The binder covered a broad surface of an HK97 gp10 family phage protein from Bacillota: an exposed strand edge, the hydrophobic groove beside it, and helices from both ends of the chain. The starting design, an 80-residue minibinder, paired a short strand with that edge and laid two helices against the target's helices.

Target sequence: MIKFQSNKKKVLEAMKDAENRALNGIGAFVQGEAIVRTPVDTGNLRSSIDFVTNQNEKSVTVGTNVEYAPYVEKGTRKQRGQAFLAPAVETNIRRIGELARELMKID

Starting binder: EELIEEWKNGRGPWMDLLSMRINLKEALKRYKEKLEEELEEAEEEEDEEEEEEKKKELKLADDMEEALEDSDRMEKAMKQ

A model of the two together, with the target as the first chain:
Amino acid sequence: MIKFQSNKKKVLEAMKDAENRALNGIGAFVQGEAIVRTPVDTGNLRSSIDFVTNQNEKSVTVGTNVEYAPYVEKGTRKQRGQAFLAPAVETNIRRIGELARELMKID
Amino acid sequence: EELIEEWKNGRGPWMDLLSMRINLKEALKRYKEKLEEELEEAEEEEDEEEEEEKKKELKLADDMEEALEDSDRMEKAMKQ
């Protein structure tokens, strides 16, 4: 019984390692895609884009804490937005899936 | 204003005023939906090589979704 539990633990650790590897890869990819989409004059916004993984939720969050970022992304009543974060994800659905496939390989 | 309110409700202390969360299961689900659309287009064009490729990719995506589910079940079982 203990030996069987040890083997299952090793398999689980390998699966979780693969999942975390995929999350980090996806996070870095989306971060880069978001950065290239930011308006040229927003160096502070570009440098603020970061990602954080959550292994328990099997998720990665890409974002920024710059106060004006929502207005750049979505615009205001007077000015059309220059979305940079949502398109980094939405136009790359296939590429993100391919990254998950490649990075979740257990070796 | 409205945008800020939306993000406050969605989050927590690390501070996002603007963020996107990408869950692996959701990413694979959307990837599969994309592949299914491409497969349907390949079938309409009778592109047999593309059809086979998309079916193969869909199977791999299915296997990965199952692996994510198995990982969750194993973790729960081992926390007893």
């Amino acid at each position: 019984m203990i030996k069987f539990q040890s083997n299952k633990k090793k398999v689980l650790e390998a699966m979780k390692d693969a999942e975390n590897r995929a999350l980090n890869g996806i996070g870095a990819f989306v971060q880069g895609e978001a950065i290239v989409r930011t308006p040229v004059d927003t160096g502070n916004l570009r440098s603020s884009i970061d990602f954080v993984t959550n292994q328990n939720e099997k998720s990665v969050t890409v974002g920024t804490n710059v106060e004006y970022a929502p207005y750049v992304e979505k615009g205001t009543r007077k000015q059309r937005g220059q979305a940079f974060l949502a398109p980094a994800v939405e136009t790359n659905i296939r590429r993100i899936g391919e990254l998950a496939r490649e990075l979740m390989k257990i070796d | 204003e409205e945008l800020i309110e939306e993000w406050k409700n969605g989050r927590g202390p690390w501070m996002d005023l603007l963020s996107m969360r990408i869950n692996l299961k959701e990413a694979l689900k959307r990837y599969k939906e994309k592949l299914e659309e491409e497969l349907e287009e390949a079938e309409e064009e009778e592109d047999e090589e593309e059809e086979e490729e998309k079916k193969k990719e869909l199977k791999l995506a299915d296997d990965m979704e199952e692996a994510l589910e198995d990982s969750d079940r194993m973790e729960k079982a081992m926390k007893q």

All structures and binding effects here were computed, and none was tested experimentally. Each candidate was built on the best design so far, called the reference. Changes always refer to the binder, and the residues they touched belong to the target.

### Candidate 1: D16A, R30V, E38T

Binder Asp16 had no steady contact, Arg30 formed a salt bridge with target Glu90 and touched Ile93, and Glu38 paired with target Arg94. The predicted outcome was a loss of binding. Val30 kept only Ile93, while Thr38 held no steady contact. Removing those charge pairs probably hurt, though neither removal was tested alone.

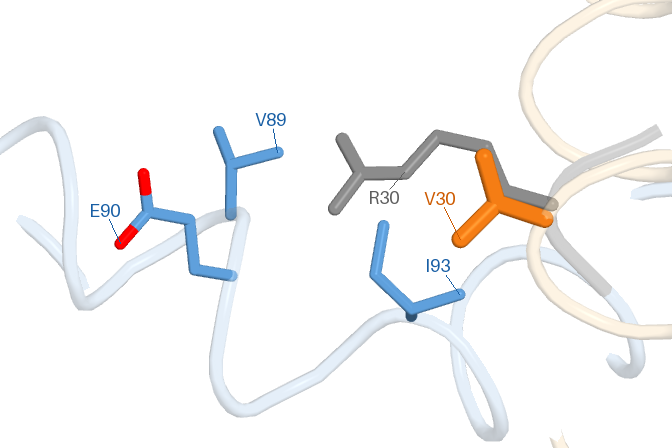
R30V near target Val89, Glu90 and Ile93, with the old side chain gray, the new one orange and target residues blue. The close-ups each come from a single predicted structure, whose polar contacts are dashed; the text counts only contacts that most of the models share.

### Candidate 2: E75D

Glu75, on the binder's third helix, lay against target Leu12 and formed a salt bridge with Lys16. Swapping in aspartate was predicted to leave a weaker binder. Asp75 kept the bridge and leaned on Lys16 but lost Leu12, suggesting that glutamate's extra methylene provided useful packing.

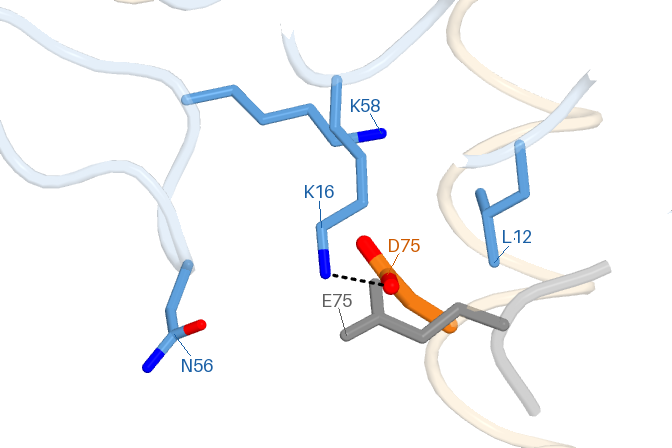
E75D with target Leu12, Lys16 and Lys58.

### Candidate 3: I4L, I22T, A27S

Binder Ile4 had no steady contact, and Ala27 grazed target Ile96. Ile22, on the binder's strand, nestled among target Ile26, Val30, Val60 and Val89. The changes decreased predicted affinity. Leu4 and Ser27 behaved like their predecessors, but Thr22 retained only the backbone hydrogen bond to Val60. A smaller, polar side chain probably suited this greasy groove poorly.

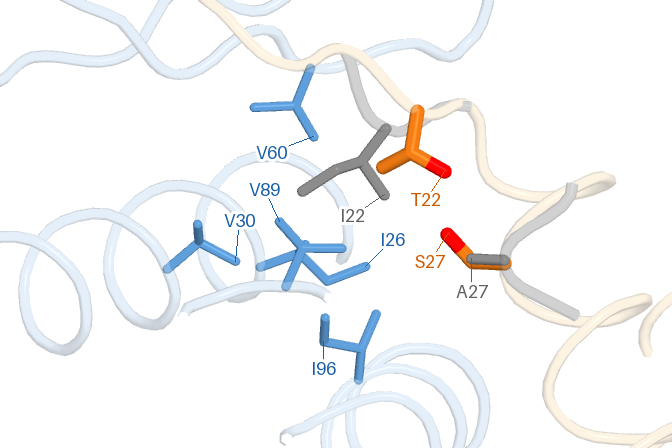
I22T and A27S with target Ile26, Val30, Val60, Val89 and Ile96.

### Candidate 4: A67M

Ala67, on the binder's third helix, only brushed target Met15 and Glu19. The modelled outcome was a gain in binding. The methionine reached target Met15, Met104 and Ile106, apparently filling hydrophobic space that alanine left open between the two ends of the target chain. This became the reference, and A67M was carried forward.

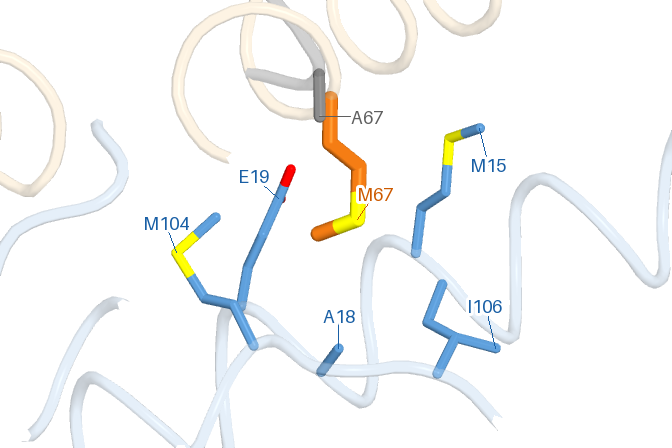
A67M with target Met15, Glu19, Met104 and Ile106.

### Candidate 5: P13V, Y31K, S71V

Binder Pro13 had no steady contact. Tyr31 lay across target Arg94, Gly97 and Glu98 and hydrogen-bonded to Arg101, while Ser71 touched target Met15 and hydrogen-bonded to Glu19 and Lys58. These swaps were expected to leave a much weaker binder.

Lys31 paired with Glu98 but brought positive charge close to Arg94 and Arg101. Val71 packed against target Leu12, Met15 and Glu19 without serine's hydrogen bonds. Repulsion, loss of the ring and loss of the hydroxyl could all have contributed.

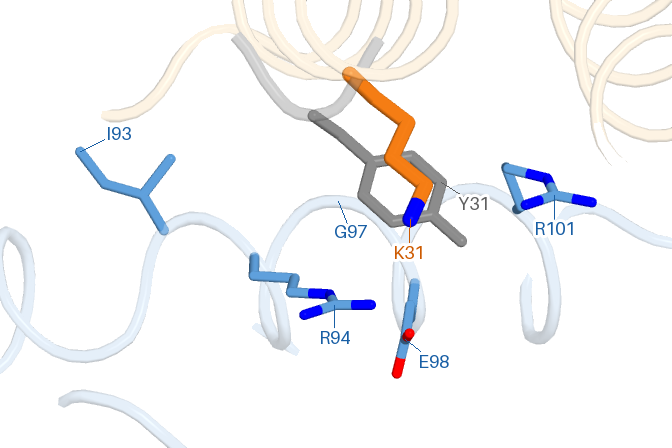
Y31K with target Arg94, Gly97, Glu98 and Arg101.

### Candidate 6: E1L, R21K, L68F

Binder Glu1 had no steady contact, and Arg21 rested on target Ser59. Leu68 touched target Glu19 and Met104, with a backbone hydrogen bond to Lys58. Predicted affinity decreased sharply.

Phe68 kept leucine's partners, and Lys21 even added a salt bridge to target Glu57. Elsewhere, binder Leu28 lost target Ala100 and Met67 lost Ile106. The bulky ring may have displaced its neighbours, but the contacts did not explain so large a drop.

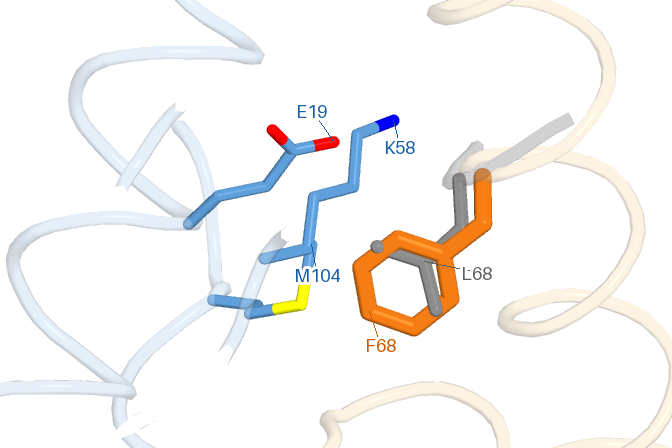
L68F with target Glu19, Lys58 and Met104.

### Candidate 7: M20L, M67I, E75A

Binder Met20 reached from the strand to target Leu85, Ala86 and Val89. Met67 touched target Met15, Met104 and Ile106, and Glu75 engaged Leu12 and Lys16. The computed outcome was a loss of binding. Ile67 kept the same partners, but Leu20 lost Ala86 and Ala75 gave up the Lys16 salt bridge. Binder Arg30 also parted from Glu90. Shorter reach and lost charge pairing were both plausible causes.

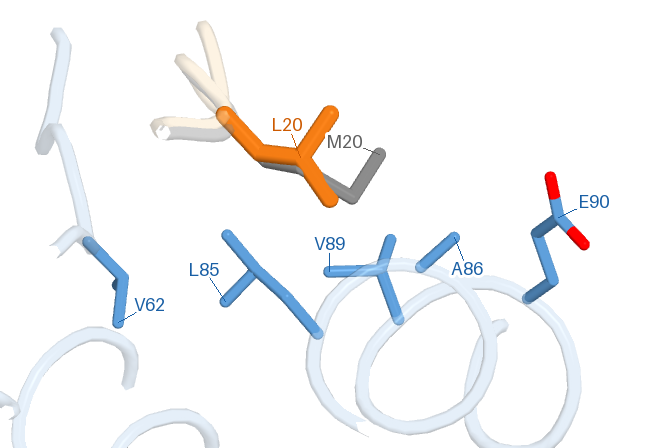
M20L with target Val62, Leu85, Ala86 and Val89.

### Candidate 8: L3M, R30M, M67D

Binder Leu3 had no steady contact, Arg30 engaged target Glu90 and Ile93, and Met67 occupied the patch around target Met15, Met104 and Ile106. The swaps left a far weaker binder in the prediction. Met30 kept Ile93 without the salt bridge, Asp67 merely grazed target Met15, and binder Ser71 lost its bond to Lys58. A short, charged side chain in a hydrophobic patch was the likeliest problem, though not isolated.

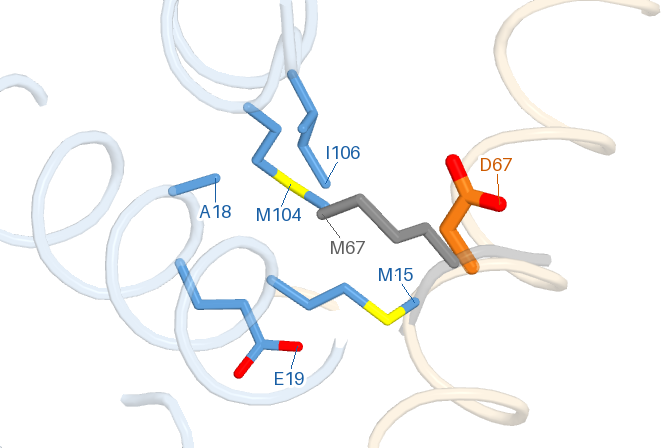
M67D with target Met15, Glu19, Met104 and Ile106.

### Candidate 9: L17S, L24T, E57D

Binder Leu17 touched target Asn65. Leu24, in the second helix, packed against target Glu19, Leu23 and Met104, and binder Glu57 paired with Arg101 in this reference. The changes greatly decreased modelled affinity.

Ser17 gained hydrogen bonds to the target backbone from Thr64 to Val66, and Asp57 kept its salt bridge. Thr24 bonded to the Lys58 backbone but lost all of leucine's packing, and binder Arg30 lost Glu90. The new hydrogen bonds apparently could not make up for these losses.

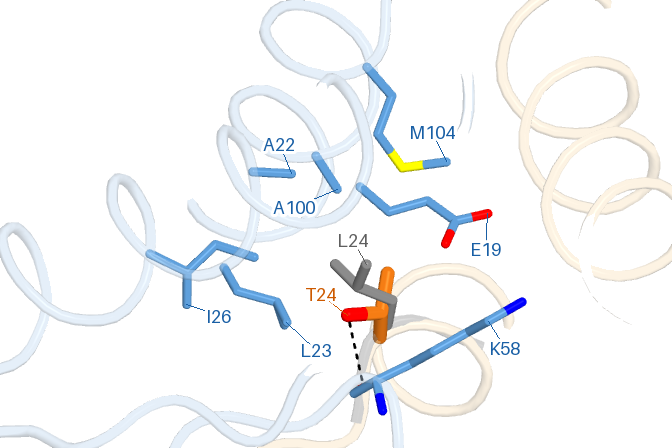
L24T with target Glu19, Leu23, Lys58 and Met104.

### Candidate 10: P13A, S19D, I22L

Binder Pro13 had no steady contact, Ser19 skimmed the target strand around Thr61, and Ile22 sat in the hydrophobic groove. The expected outcome was a loss of binding. Asp19 rested on Thr61, while Leu22 kept target Val60 and Val89 but lost Ile26 and Val30. Isoleucine's branching near the backbone may have suited both strand and groove better, although the new charge at 19 could also have mattered.

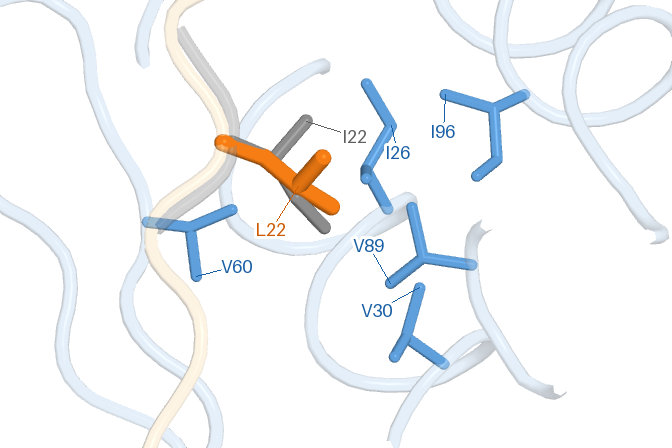
I22L with target Ile26, Val30, Val60 and Val89.

### Candidate 11: L17F, L18A, L68Q

Binder Leu17 touched target Asn65, and Leu18 sat among target Thr64, Ala69, Glu73, Phe84 and Leu85. Leu68 lay against Glu19 and Met104. These swaps were predicted to leave a much weaker binder.

Phe17 spread onto target Val66, Glu67 and Pro70, but Ala18 kept only its backbone bond to Thr64, and Gln68 scarcely reached Glu19 and Lys58. Emptying the Leu18 pocket and losing the packing at 68 probably outweighed the ring's added contact.

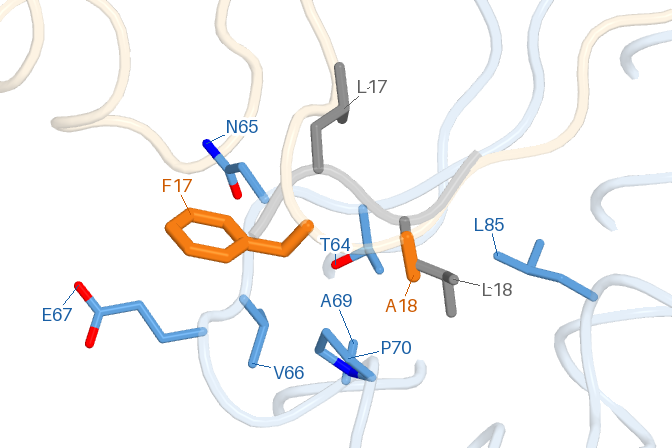
L18A and L17F with target Thr64, Asn65, Ala69, Pro70 and Leu85.

### Candidate 12: Y31I, E38D, L60F

Binder Tyr31 covered target Arg94, Gly97 and Glu98 and bonded to Arg101. Glu38 packed and paired with Arg94, and Leu60 touched Arg101. The changes sharply decreased computed affinity.

Ile31 touched only Ile96 and Gly97, Asp38 kept the bridge without the packing, and Phe60 stayed on Arg101. Binder Leu28, Met64 and Met67 also lost contact with Ala100, Arg101 and Met104, respectively. This suggested a poorer fit along the target's last helix, perhaps from losing the flat tyrosine ring.

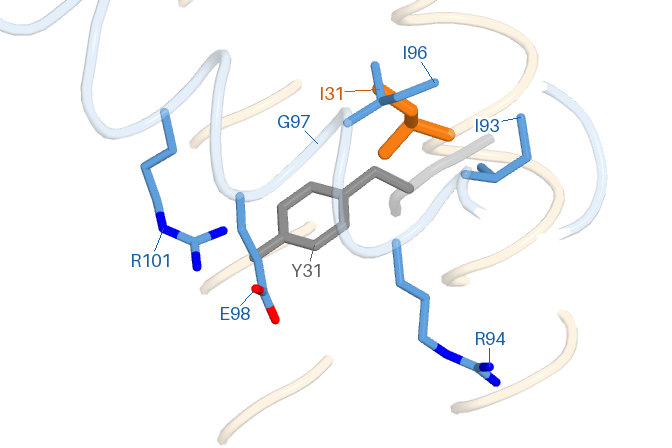
Y31I with target Arg94, Ile96, Gly97, Glu98 and Arg101.

### Candidate 13: M15F

Binder Met15, in the loop before the strand, had no steady contact. The predicted outcome was no real change in binding. The ring lay across target Asp50, Phe51, Val52, Thr61, Gly63 and Thr64, so the contacts did not explain the flat result. The change was not kept.

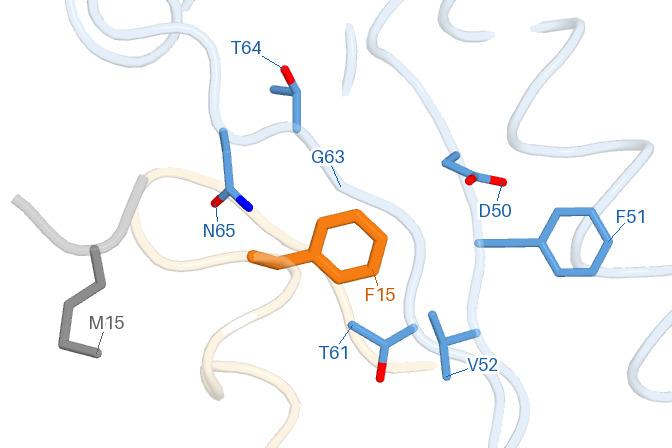
M15F near target Asp50, Phe51, Val52 and Thr61, with the old binder laid onto the new pose.

### Candidate 14: A27F, D70I, S71T

Binder Ala27 grazed target Ile96 and Gly97. Asp70 and Ser71 touched target Met15, with the serine also hydrogen-bonding to Glu19 and Lys58. Swapping in these residues was predicted to leave a stronger binder.

Phe27 packed against Ile93, Ile96 and Gly97, and Ile70 offered target Met15 a nonpolar neighbour. Thr71 kept the hydrogen bonds while extending its packing to Leu12, Lys16 and Glu19. Better hydrophobic coverage probably helped, although Ile22 lost target Ile26 and Val30, and Leu24 lost Glu19. No change could be credited alone, and all three entered the new reference.

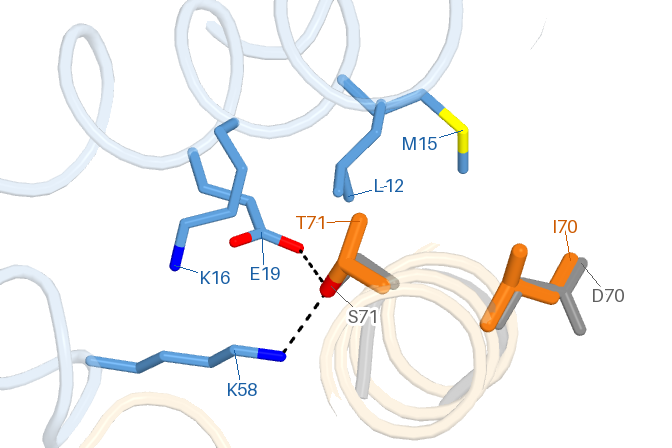
S71T and D70I with target Leu12, Met15, Lys16, Glu19 and Lys58.

### Candidate 15: L35Q

In the new reference, Leu35 on the binder's second helix rested against target Arg94. The change decreased predicted affinity. Gln35 hardly reached the arginine, binder Glu38 stopped packing on it, and binder Glu57 switched its salt bridge to Arg101. Leucine had probably supported Arg94's hydrocarbon stem, holding it near those acidic partners.

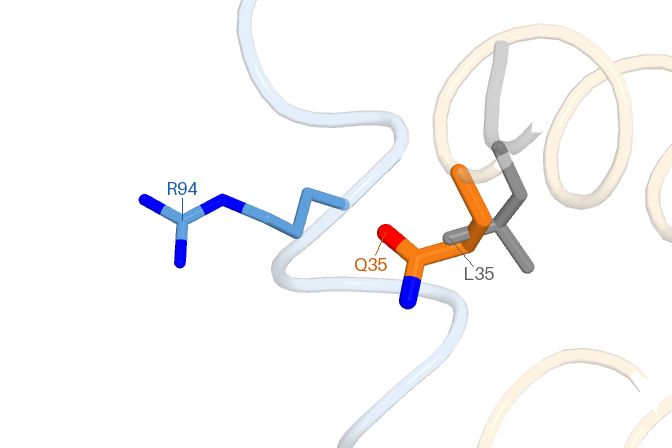
L35Q with target Arg94.

### Candidate 16: L24V

Binder Leu24 touched target Leu23 and made a backbone hydrogen bond with Lys58. The modelled outcome was a loss of binding. Val24 kept the bond but lost Leu23, and binder Leu60 and Trp14 also shed contacts. Like the earlier threonine, valine seemed too short for this site.

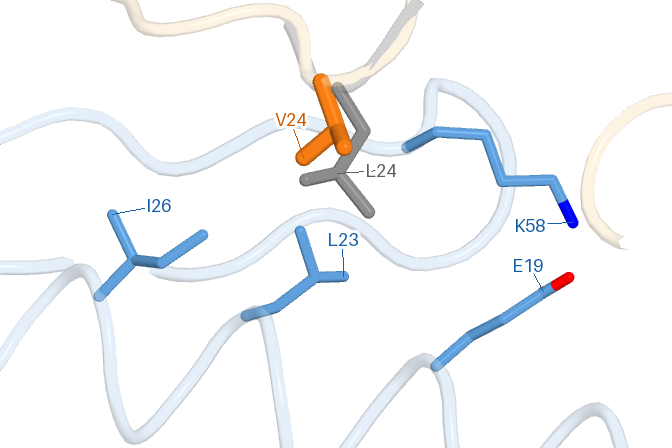
L24V with target Glu19, Leu23, Ile26 and Lys58.

### Candidate 17: E36R, E57K, L60E

Binder Glu36 had no steady contact. Binder Glu57 paired with target Arg94 but sat near Glu98, and Leu60 touched Arg101, Ile106 and Asp107. The swaps were expected to leave about as good a binder.

Lys57 reversed the arrangement, pairing with Glu98 while sitting near Arg94. Glu60 gained a salt bridge with Arg101 but gave up Ile106 and Asp107. The trades may have cancelled on this mixed-charge surface, and the reference stood.

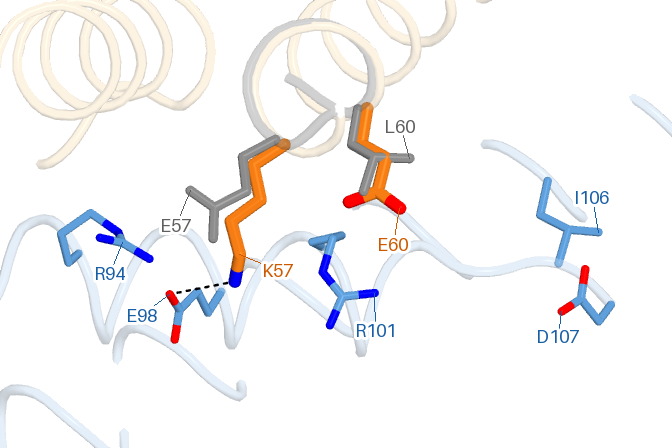
L60E and E57K with target Arg94, Glu98, Arg101, Ile106 and Asp107.

### Candidate 18: S19A

Binder Ser19 lightly touched target Thr61, Val62, Gly63 and Leu85. The change did not appreciably alter predicted affinity. Ala19 skimmed the same residues, suggesting that the hydroxyl contributed little, though binder Leu18 stopped packing on Thr64. Serine was retained.

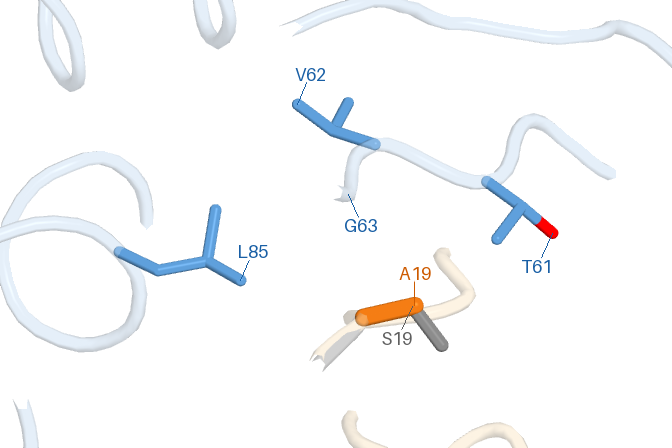
S19A with target Thr61, Val62, Gly63 and Leu85.

### Candidate 19: M15F, M20V, M64I

Binder Met15 now touched target Phe51, Thr61 and Gly63. Met20 reached Leu85, Ala86 and Val89, and Met64 spanned Ala100, Arg101, Met104 and Ile106. The computed outcome was a loss of binding.

Phe15 touched target Asp50, Val52, Gly63 and Thr64. Val20 lost Ala86, as leucine had, and Ile64 lost Ala100 and Ile106. Since M15F alone had been neutral in an earlier reference, shortening the other two methionines was the likelier cause.

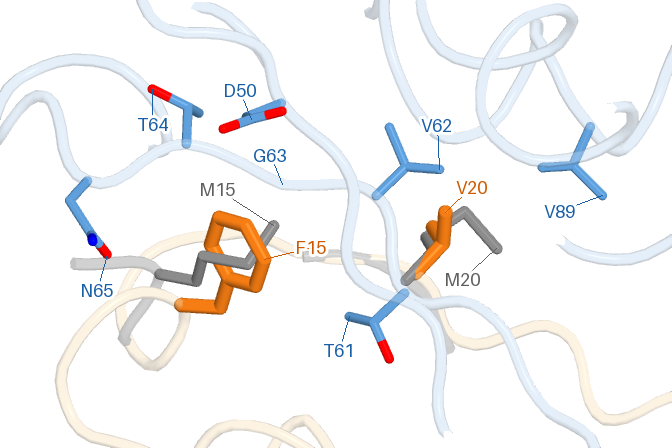
M20V and M15F with target Asp50, Val62, Gly63, Thr64 and Val89.

### What the predictions favored

Candidate 14 was the best overall, carrying A27F, A67M, D70I and S71T. It was predicted to bind far better than the start, with a confidently modelled interface.

Final binder: EELIEEWKNGRGPWMDLLSMRINLKEFLKRYKEKLEEELEEAEEEEDEEEEEEKKKELKLADDMEEMLEITDRMEKAMKQ

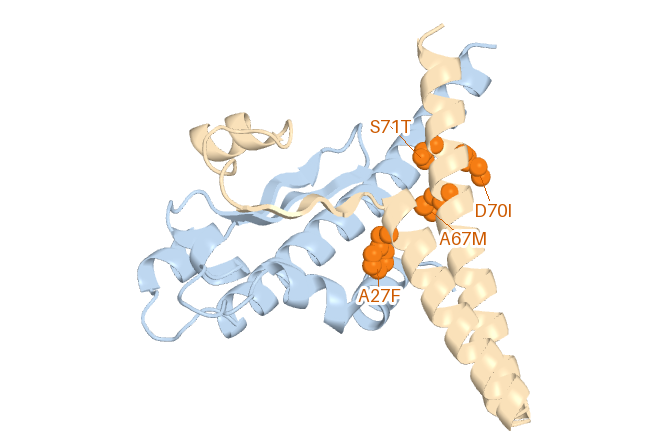
The final complex, with the target pale blue, the binder pale orange and side chains that differ from the start as orange spheres.

The predictions favored a binder strand paired with the target backbone at Val60, Val62 and Thr64, anchored by binder Leu18, Met20, Ile22 and the adjoining Leu24. Against the target's last helix, they favored rings at binder positions 27 and 31, methionine at 64, and Leu35 with Glu38 around target Arg94. Near the target's first helix, they favored Met67, Leu68, a nonpolar residue at 70, threonine's methyl and hydroxyl at 71, and glutamate's reach at 75.

Single changes supported the choices at 24, 35, 67 and 75, while the rest were inferred from combinations. Binder positions 15 and 19 looked more tolerant, as did 57 and 60 when changed together. The predictions argued against shortening hydrophobic anchors or making them polar, placing aspartate at 67 or lysine at 31, enlarging Leu68, and giving up the salt bridges to target Lys16 and Glu90.